# Reshaping a minibinder against a bacterial HxlR-type protein

The starting design is a helical minibinder of 89 residues that lies against its target, a bacterial HxlR-type helix-turn-helix protein, mainly through its second and fifth helices. All structures and binding effects described here are predicted by computation; none has been measured.

Target: MPKKSNRGVEVNPYHYILQCLGGKWKMTLLHEIHTFGKIRFNQTLKVLPISEKVLSQQLKELIDDGLIRSTSYDVIPPKVEYRLTEAGNELIPALDIFYIWAIRQMTDKGIPIDADNFVVHLSEKYVDSLREYIKEENLFQAAQRKRNAKNE

Starting design: MTLLEKIIAAAADEDSEDDKQLVIGRAASPTLNKYNVKFLNKGGKVAEFLEMDEVKEVLEYLKNSDSEALQRAYKSFMLSAEVLRRIMN

Predicted structure:
Amino acid sequence: MPKKSNRGVEVNPYHYILQCLGGKWKMTLLHEIHTFGKIRFNQTLKVLPISEKVLSQQLKELIDDGLIRSTSYDVIPPKVEYRLTEAGNELIPALDIFYIWAIRQMTDKGIPIDADNFVVHLSEKYVDSLREYIKEENLFQAAQRKRNAKNE
Amino acid sequence: MTLLEKIIAAAADEDSEDDKQLVIGRAASPTLNKYNVKFLNKGGKVAEFLEMDEVKEVLEYLKNSDSEALQRAYKSFMLSAEVLRRIMN
């Protein structure tokens, strides 16, 4: 039998993040599933500008990474639904912070948002905490001015 | 076609009311976000976008629905709009 590593291979956590989230549509799919509780393959092709091949590949990768699961129902026609795992649900607030940060940076640099690929879904569970994070940019700037005044 | 009619048309071939509502909700939020972002990229303001008659028609349809999917679509878009307003306007 081929020899596998019998010790865990060390992985840099940022490389692991890139492995899990690498893909044009993965973060959008995670947010869509979070927002609606579930998605279905053919309905997703109707509502997102994603090819069938890419959707299939990225859903498979999300399943392989343990972020979503599929459920097949015995109905006519057959239905396959995709839902977040616990790990997938835990990731959502972090994705929201990344998107808010990116929008702030793009806005500051005059980079327009690509409307066809933009989706931001925020977790209702953490809305108040996220609002404080948005306000924190202003508080940080105020604190920096305060420190500068003290040094005068 | 109005913006609402376009969104509902995405569900035209769904057999059950629950499936229609899910597709309508899943089309509504990205569609509203798409047009809001296009408007913002040209210097528009979120407050102005929200006052457009076709936008209000869609939002009222979503907000007044008993469908969980449409309620989720409403909440998702409004949260996205608030984030865009604070950052871009």

Binder helix 2 runs from the target's Arg40 and Lys79, past Phe36, to the loop around Ala115. Helix 5 stretches from the target's Phe36 to Leu122 and Ile103, while an acidic binder loop meets the target's Lys46. Each mutant is built on the best design so far and compared with it, and only improvements are carried forward.

## I87P

Binder Ile87, in helix 5, rests against the target's Ile103, Arg104 and Thr107. With proline here, the modelled interface deteriorates sharply. No reliable binding arrangement emerges, probably because proline disturbs the helix and offers less hydrophobic surface.

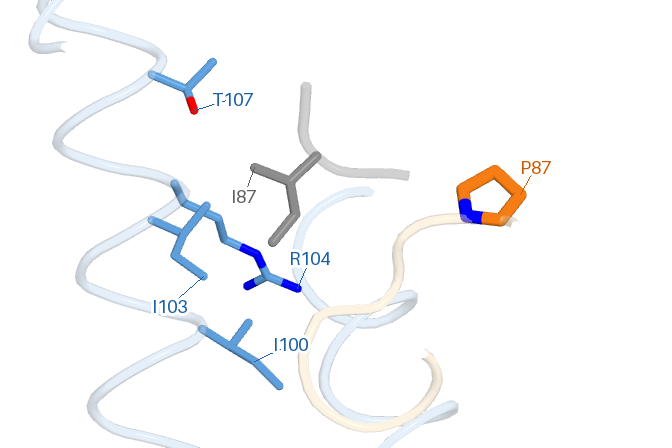
I87P overlaid on the earlier pose near target Ile103, Arg104 and Thr107, with the old side chain gray, the new one orange and target residues blue. The close-ups each come from a single predicted structure, whose polar contacts are dashed; the text counts only contacts that most of the models share.

## M1P, R26M and V37Q

Binder Met1 has no lasting contact. In helix 2, Arg26 pairs with target Glu32, hydrogen-bonds to Thr44 and lies against Phe36, Ile39 and Val47; binder Val37 touches target Ile113, Ala115 and Phe118. The modelled interface is essentially unchanged.

Pro1 stays uninvolved, Gln37 keeps only target Ala115, and Met26 still contacts target Phe36, Thr44 and Val47. The arginine's salt bridge therefore seems dispensable, at least in this combination.

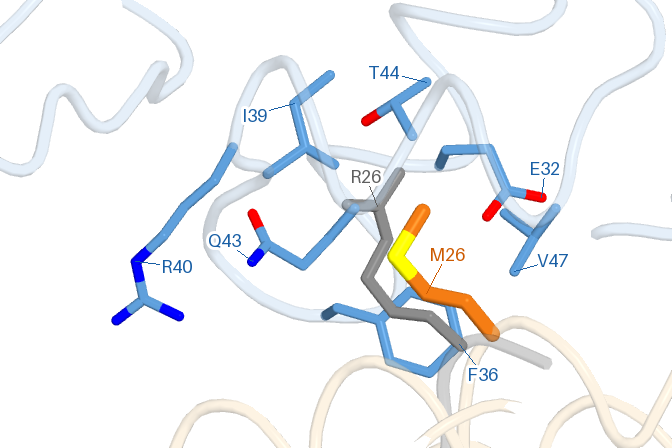
R26M among target Glu32, Phe36, Thr44 and Val47.

## R26Y

This mutant replaces only Arg26, the binder's link to target Glu32 and the groove beside Phe36. A large deterioration of the modelled interface follows. The binder cannot be placed with confidence; a rigid ring may fit poorly where a flexible chain did.

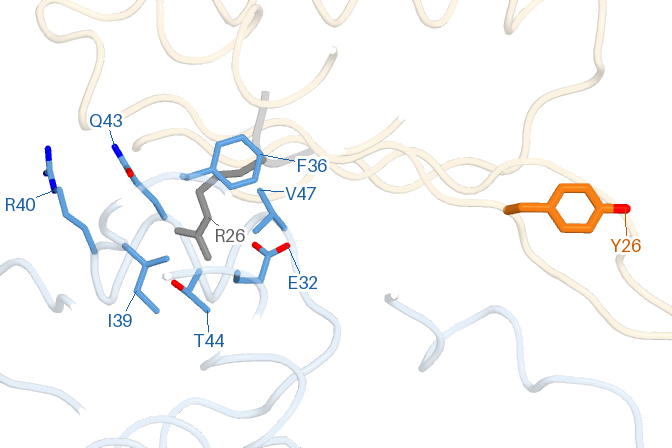
R26Y overlaid on the earlier pose beside target Glu32, Phe36 and Val47.

## A69E, R72H and L84A

In binder helix 5, Ala69 grazes target Phe36, Arg72 contacts Phe36 and hydrogen-bonds to the Thr35 backbone, and Leu84 meets target Ile103 and Phe118. The modelled interface deteriorates greatly, leaving no dependable pose. Lost hydrophobic bulk at position 84 is one plausible cause, but the changes cannot be separated.

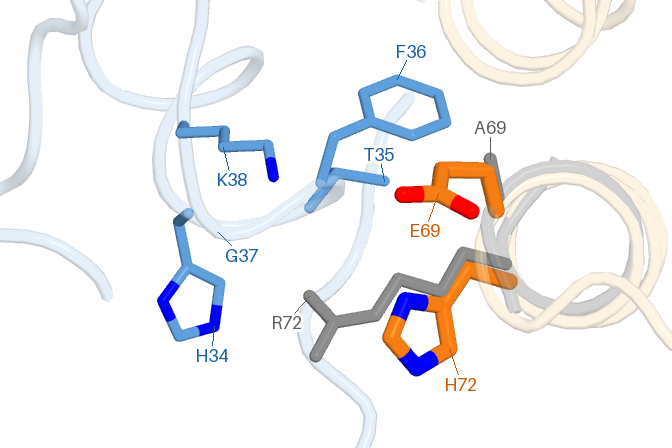
R72H and A69E near target Thr35 and Phe36.

## D19E

Asp19, in binder helix 2, forms salt bridges with target Arg40 and Lys79. Lengthening it leaves the modelled interface about where it was. Glu19 keeps Arg40 and trades Lys79 for a hydrogen bond to target Gln43, apparently an even exchange.

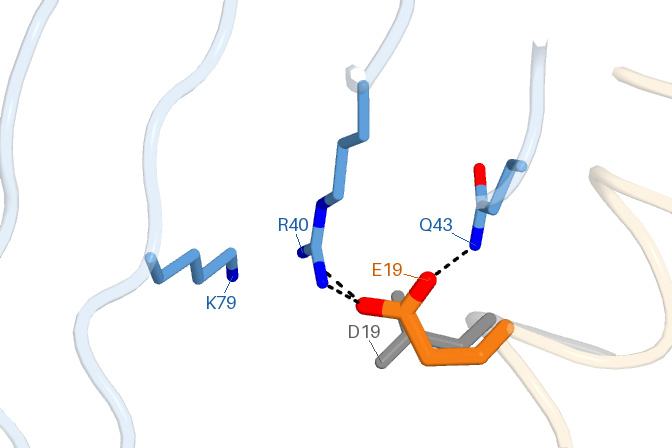
D19E with target Arg40, Gln43 and Lys79.

## K38F

Binder Lys38 leans on target Ala115 from helix 2. Phenylalanine makes the modelled interface deteriorate severely. No trustworthy pose remains to explain why, though a bulky, uncharged ring may suit the neighboring target Asp116 poorly.

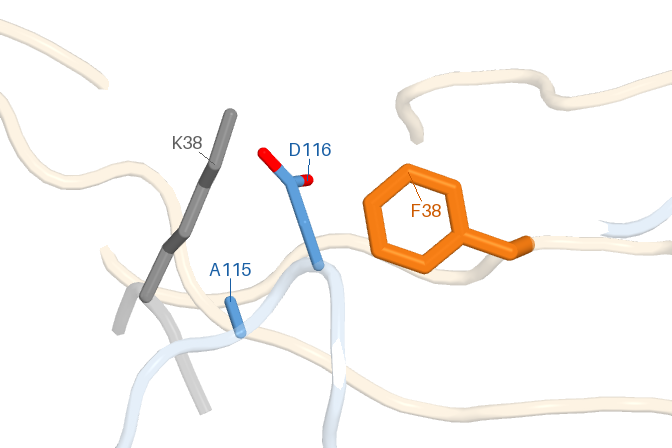
K38F overlaid on the earlier pose near target Ala115 and Asp116.

## D19N, R72K and V83F

Binder Asp19 pairs with target Arg40 and Lys79, binder Arg72 holds target Thr35 and Phe36, and binder Val83 touches target Leu122. Again the modelled interface deteriorates badly, and the binder's placement becomes uncertain. Neutralizing position 19 or crowding position 83 could each be responsible.

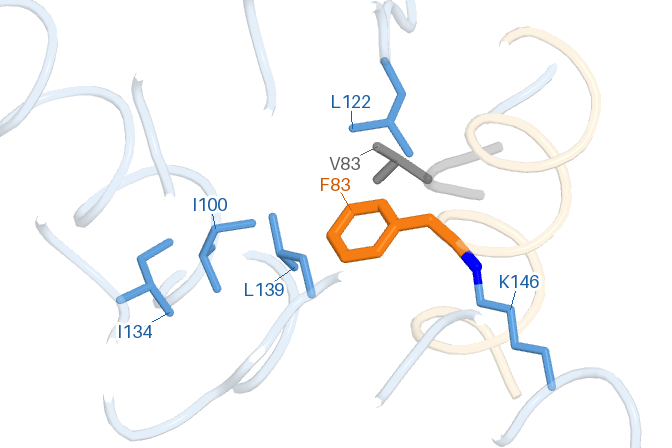
V83F near target Ile100, Leu122 and Ile134.

## P30F

Pro30 sits within binder helix 2 and makes no consistent target contact. With phenylalanine, the modelled interface improves greatly, and this becomes the best design so far.

The ring reaches target Leu48, Pro49 and Val119, although elsewhere the salt bridge from binder Lys75 to target Glu124 disappears. The gain likely comes from covering an unused hydrophobic patch, and removing a proline may also steady the helix.

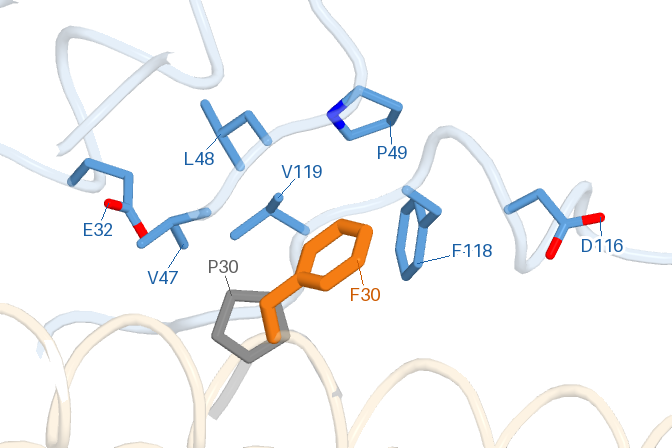
P30F with target Leu48, Pro49 and Val119.

## L22H

On the P30F design, Leu22 in binder helix 2 lies against target Phe36 and Lys38. Histidine makes no appreciable difference to the modelled interface. It keeps both contacts and hydrogen-bonds to the backbone of target Lys38, perhaps offsetting a backbone hydrogen bond lost between binder Ala10 and target Lys46.

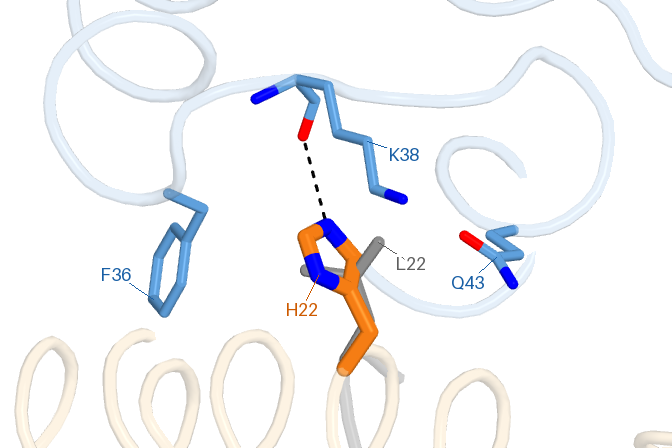
L22H beside target Phe36 and Lys38.

## R26H

Binder Arg26 still bridges to target Glu32 and contacts Phe36, Ile39, Thr44 and Val47. When histidine takes its place, the modelled interface deteriorates markedly. His26 hydrogen-bonds to Glu32 but loses Ile39 and Thr44, and binder Phe30 slips off target Leu48. As with tyrosine, a stiff ring seems the wrong shape for this groove.

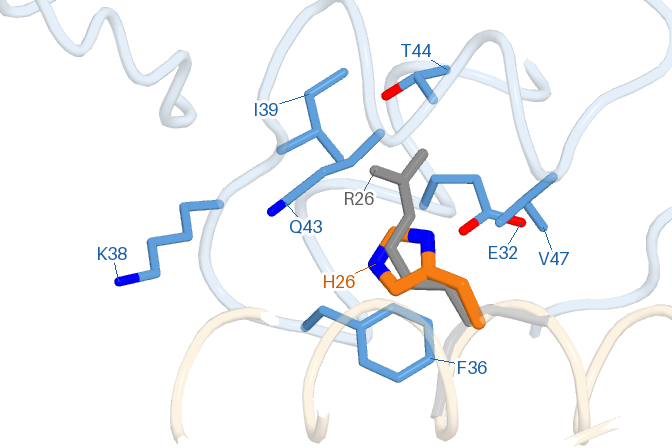
R26H among target Glu32, Phe36, Ile39 and Thr44.

## A10V, R72K and R86E

Ala10, in binder helix 1, makes a backbone hydrogen bond to target Lys46. In helix 5, Arg72 contacts target Phe36 and the Thr35 backbone, and Arg86 rests on target Ile134. The modelled interface improves, so all three changes join P30F.

The new side chains do little directly: Val10 brushes target Lys46, Lys72 keeps Phe36, and Glu86 skims Ile134 and Asn138. However, binder Glu82 now pairs with target Arg131, and binder Ile87 reaches target Ile100. Removing a nearby positive charge might favor that salt bridge, but no change is tested alone.

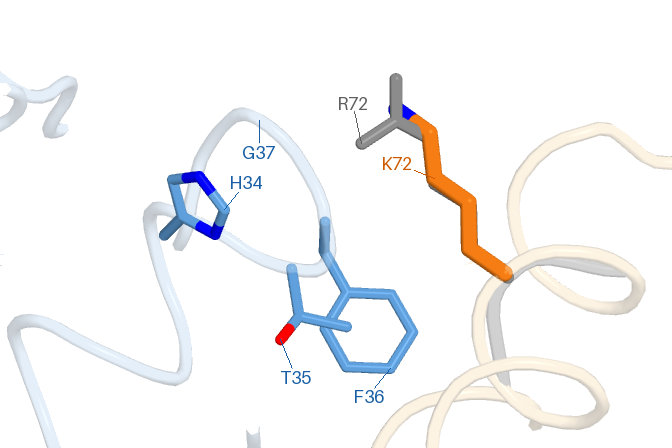
R72K near target Thr35 and Phe36.

## R26L, S29L and K38T

Along binder helix 2, Arg26 occupies its groove by target Glu32, Ser29 grazes target Phe36 and His121, and Lys38 touches target Ala115 and pairs with Asp116. Here the modelled interface deteriorates.

Both leucines meet target Phe36, but Leu26 loses Ile39 and Thr44, and Thr38 hardly reaches Ala115. The new packing apparently cannot repay the shorter reach and lost salt bridges.

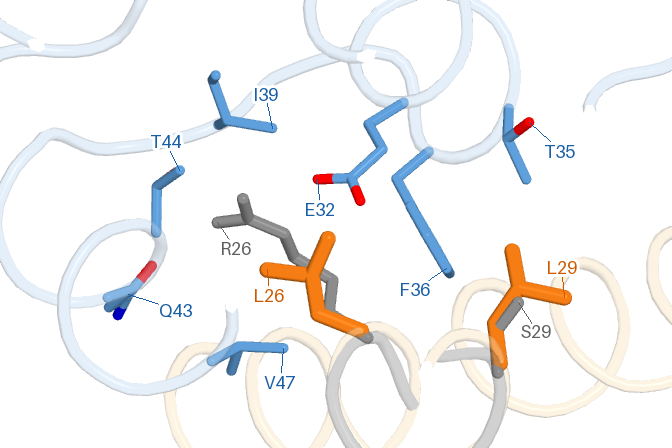
R26L and S29L near target Glu32, Phe36 and Val47.

## E14I, S80P and I87Y

Glu14, in the binder's loop, hydrogen-bonds to target Gln43 and pairs with Lys46. In helix 5, Ser80 touches target Val120, and Ile87 meets target Ile100, Ile103 and Arg104. The modelled interface deteriorates steeply.

Ile14 merely leans on target Lys46, Pro80 shifts to Leu122, and Tyr87 trades Ile103 for Ile134. Binder Leu79 and Glu82 also lose partners, suggesting that proline or the larger ring unsettles helix 5.

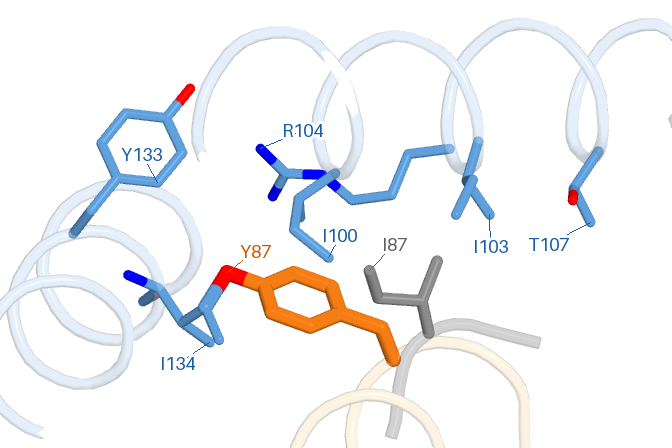
I87Y among target Ile100, Ile103, Arg104 and Ile134.

## E14M

This time binder Glu14, partner of target Gln43 and Lys46, changes alone. The result is a deterioration of the modelled interface. Methionine touches both residues but forms neither the hydrogen bond nor the salt bridge, so the carboxylate itself appears to matter.

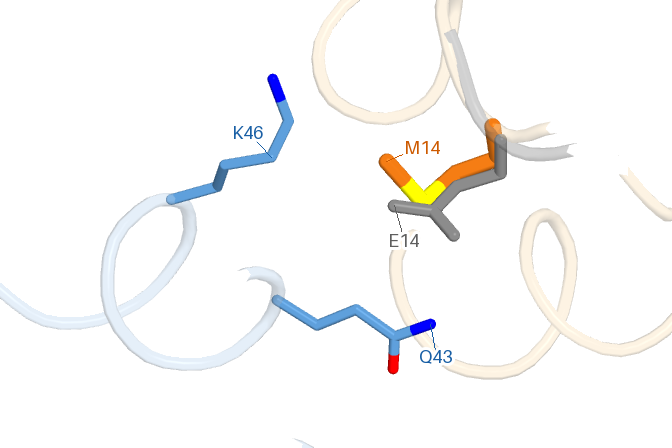
E14M beside target Gln43 and Lys46.

## D13S, D19E and R26Q

Binder Asp13 pairs with target Lys46, Asp19 with target Arg40 and Lys79, and Arg26 with target Glu32. The modelled interface deteriorates by a wide margin.

Glu19 keeps both salt bridges, whereas Ser13 and Gln26 reduce theirs to hydrogen bonds, and Gln26 loses target Ile39 and Thr44. Since D19E alone made little difference earlier, the other changes are the likelier culprits.

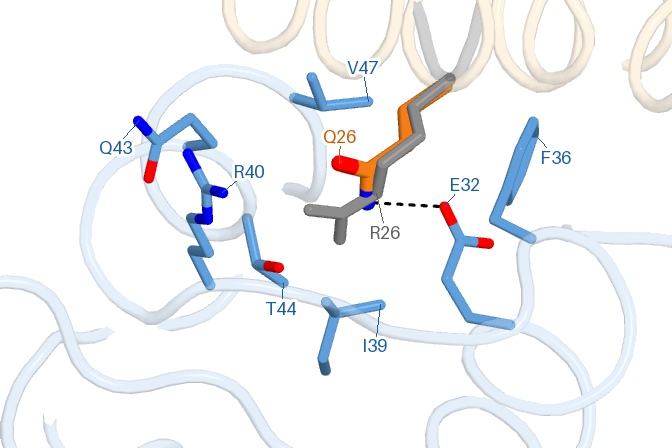
R26Q among target Glu32, Phe36, Ile39 and Val47.

## L22H, R26M and S29D

Binder Leu22, Arg26 and Ser29 line helix 2 beside target Phe36. Leu22 also touches target Lys38, Arg26 pairs with Glu32, and Ser29 grazes His121. The modelled interface improves, and all three changes are kept.

His22 hydrogen-bonds to the backbone of target Lys38, Met26 fits against target Phe36, Ile39 and Val47, and binder Phe30 gains Val47. Asp29 contacts Phe36 but sits near the like-charged target Glu32, which contacts alone cannot reconcile with the gain. Tighter hydrophobic packing may compensate; the credit belongs to the combination.

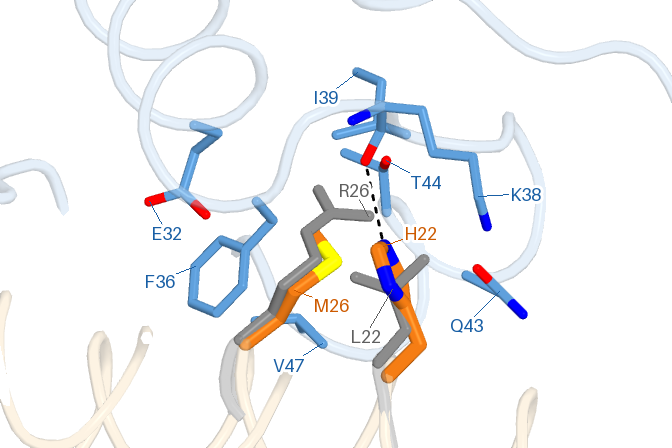
R26M and L22H with target Phe36, Lys38, Ile39 and Val47.

## The resulting design

That last mutant is the overall best, carrying A10V, L22H, R26M, S29D, P30F, R72K and R86E. Its modelled interface is confidently placed and greatly improved over the start.

Final design: MTLLEKIIAVAADEDSEDDKQHVIGMAADFTLNKYNVKFLNKGGKVAEFLEMDEVKEVLEYLKNSDSEALQKAYKSFMLSAEVLREIMN

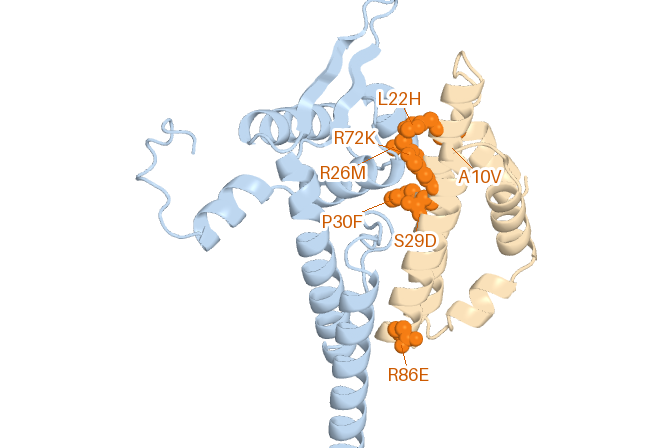
The final complex, with the target pale blue, the binder pale orange and side chains that differ from the start as orange spheres.

## What this target wants

The predictions most clearly favor a large hydrophobic side chain, here phenylalanine, at binder position 30, covering target Leu48, Pro49 and Val119. At position 26 they favor a long, flexible arginine or methionine beside target Phe36, while position 22 accepts leucine or histidine.

Acidic binder residues suit the target's basic ones: position 14, and probably 13, for Lys46, 19 for Arg40 and Lys79, and possibly 82 for Arg131. Binder Lys38 is best kept near target Asp116, and aliphatic side chains at binder positions 83, 84 and 87 appear to suit target Leu122 and Ile103.

The predictions argue against rings at binder positions 26 and 38, proline in the contacting stretch of helix 5, and a hydrophobic replacement for Glu14. Leucine and glutamine at position 26 also look unpromising, though each is seen only alongside other changes.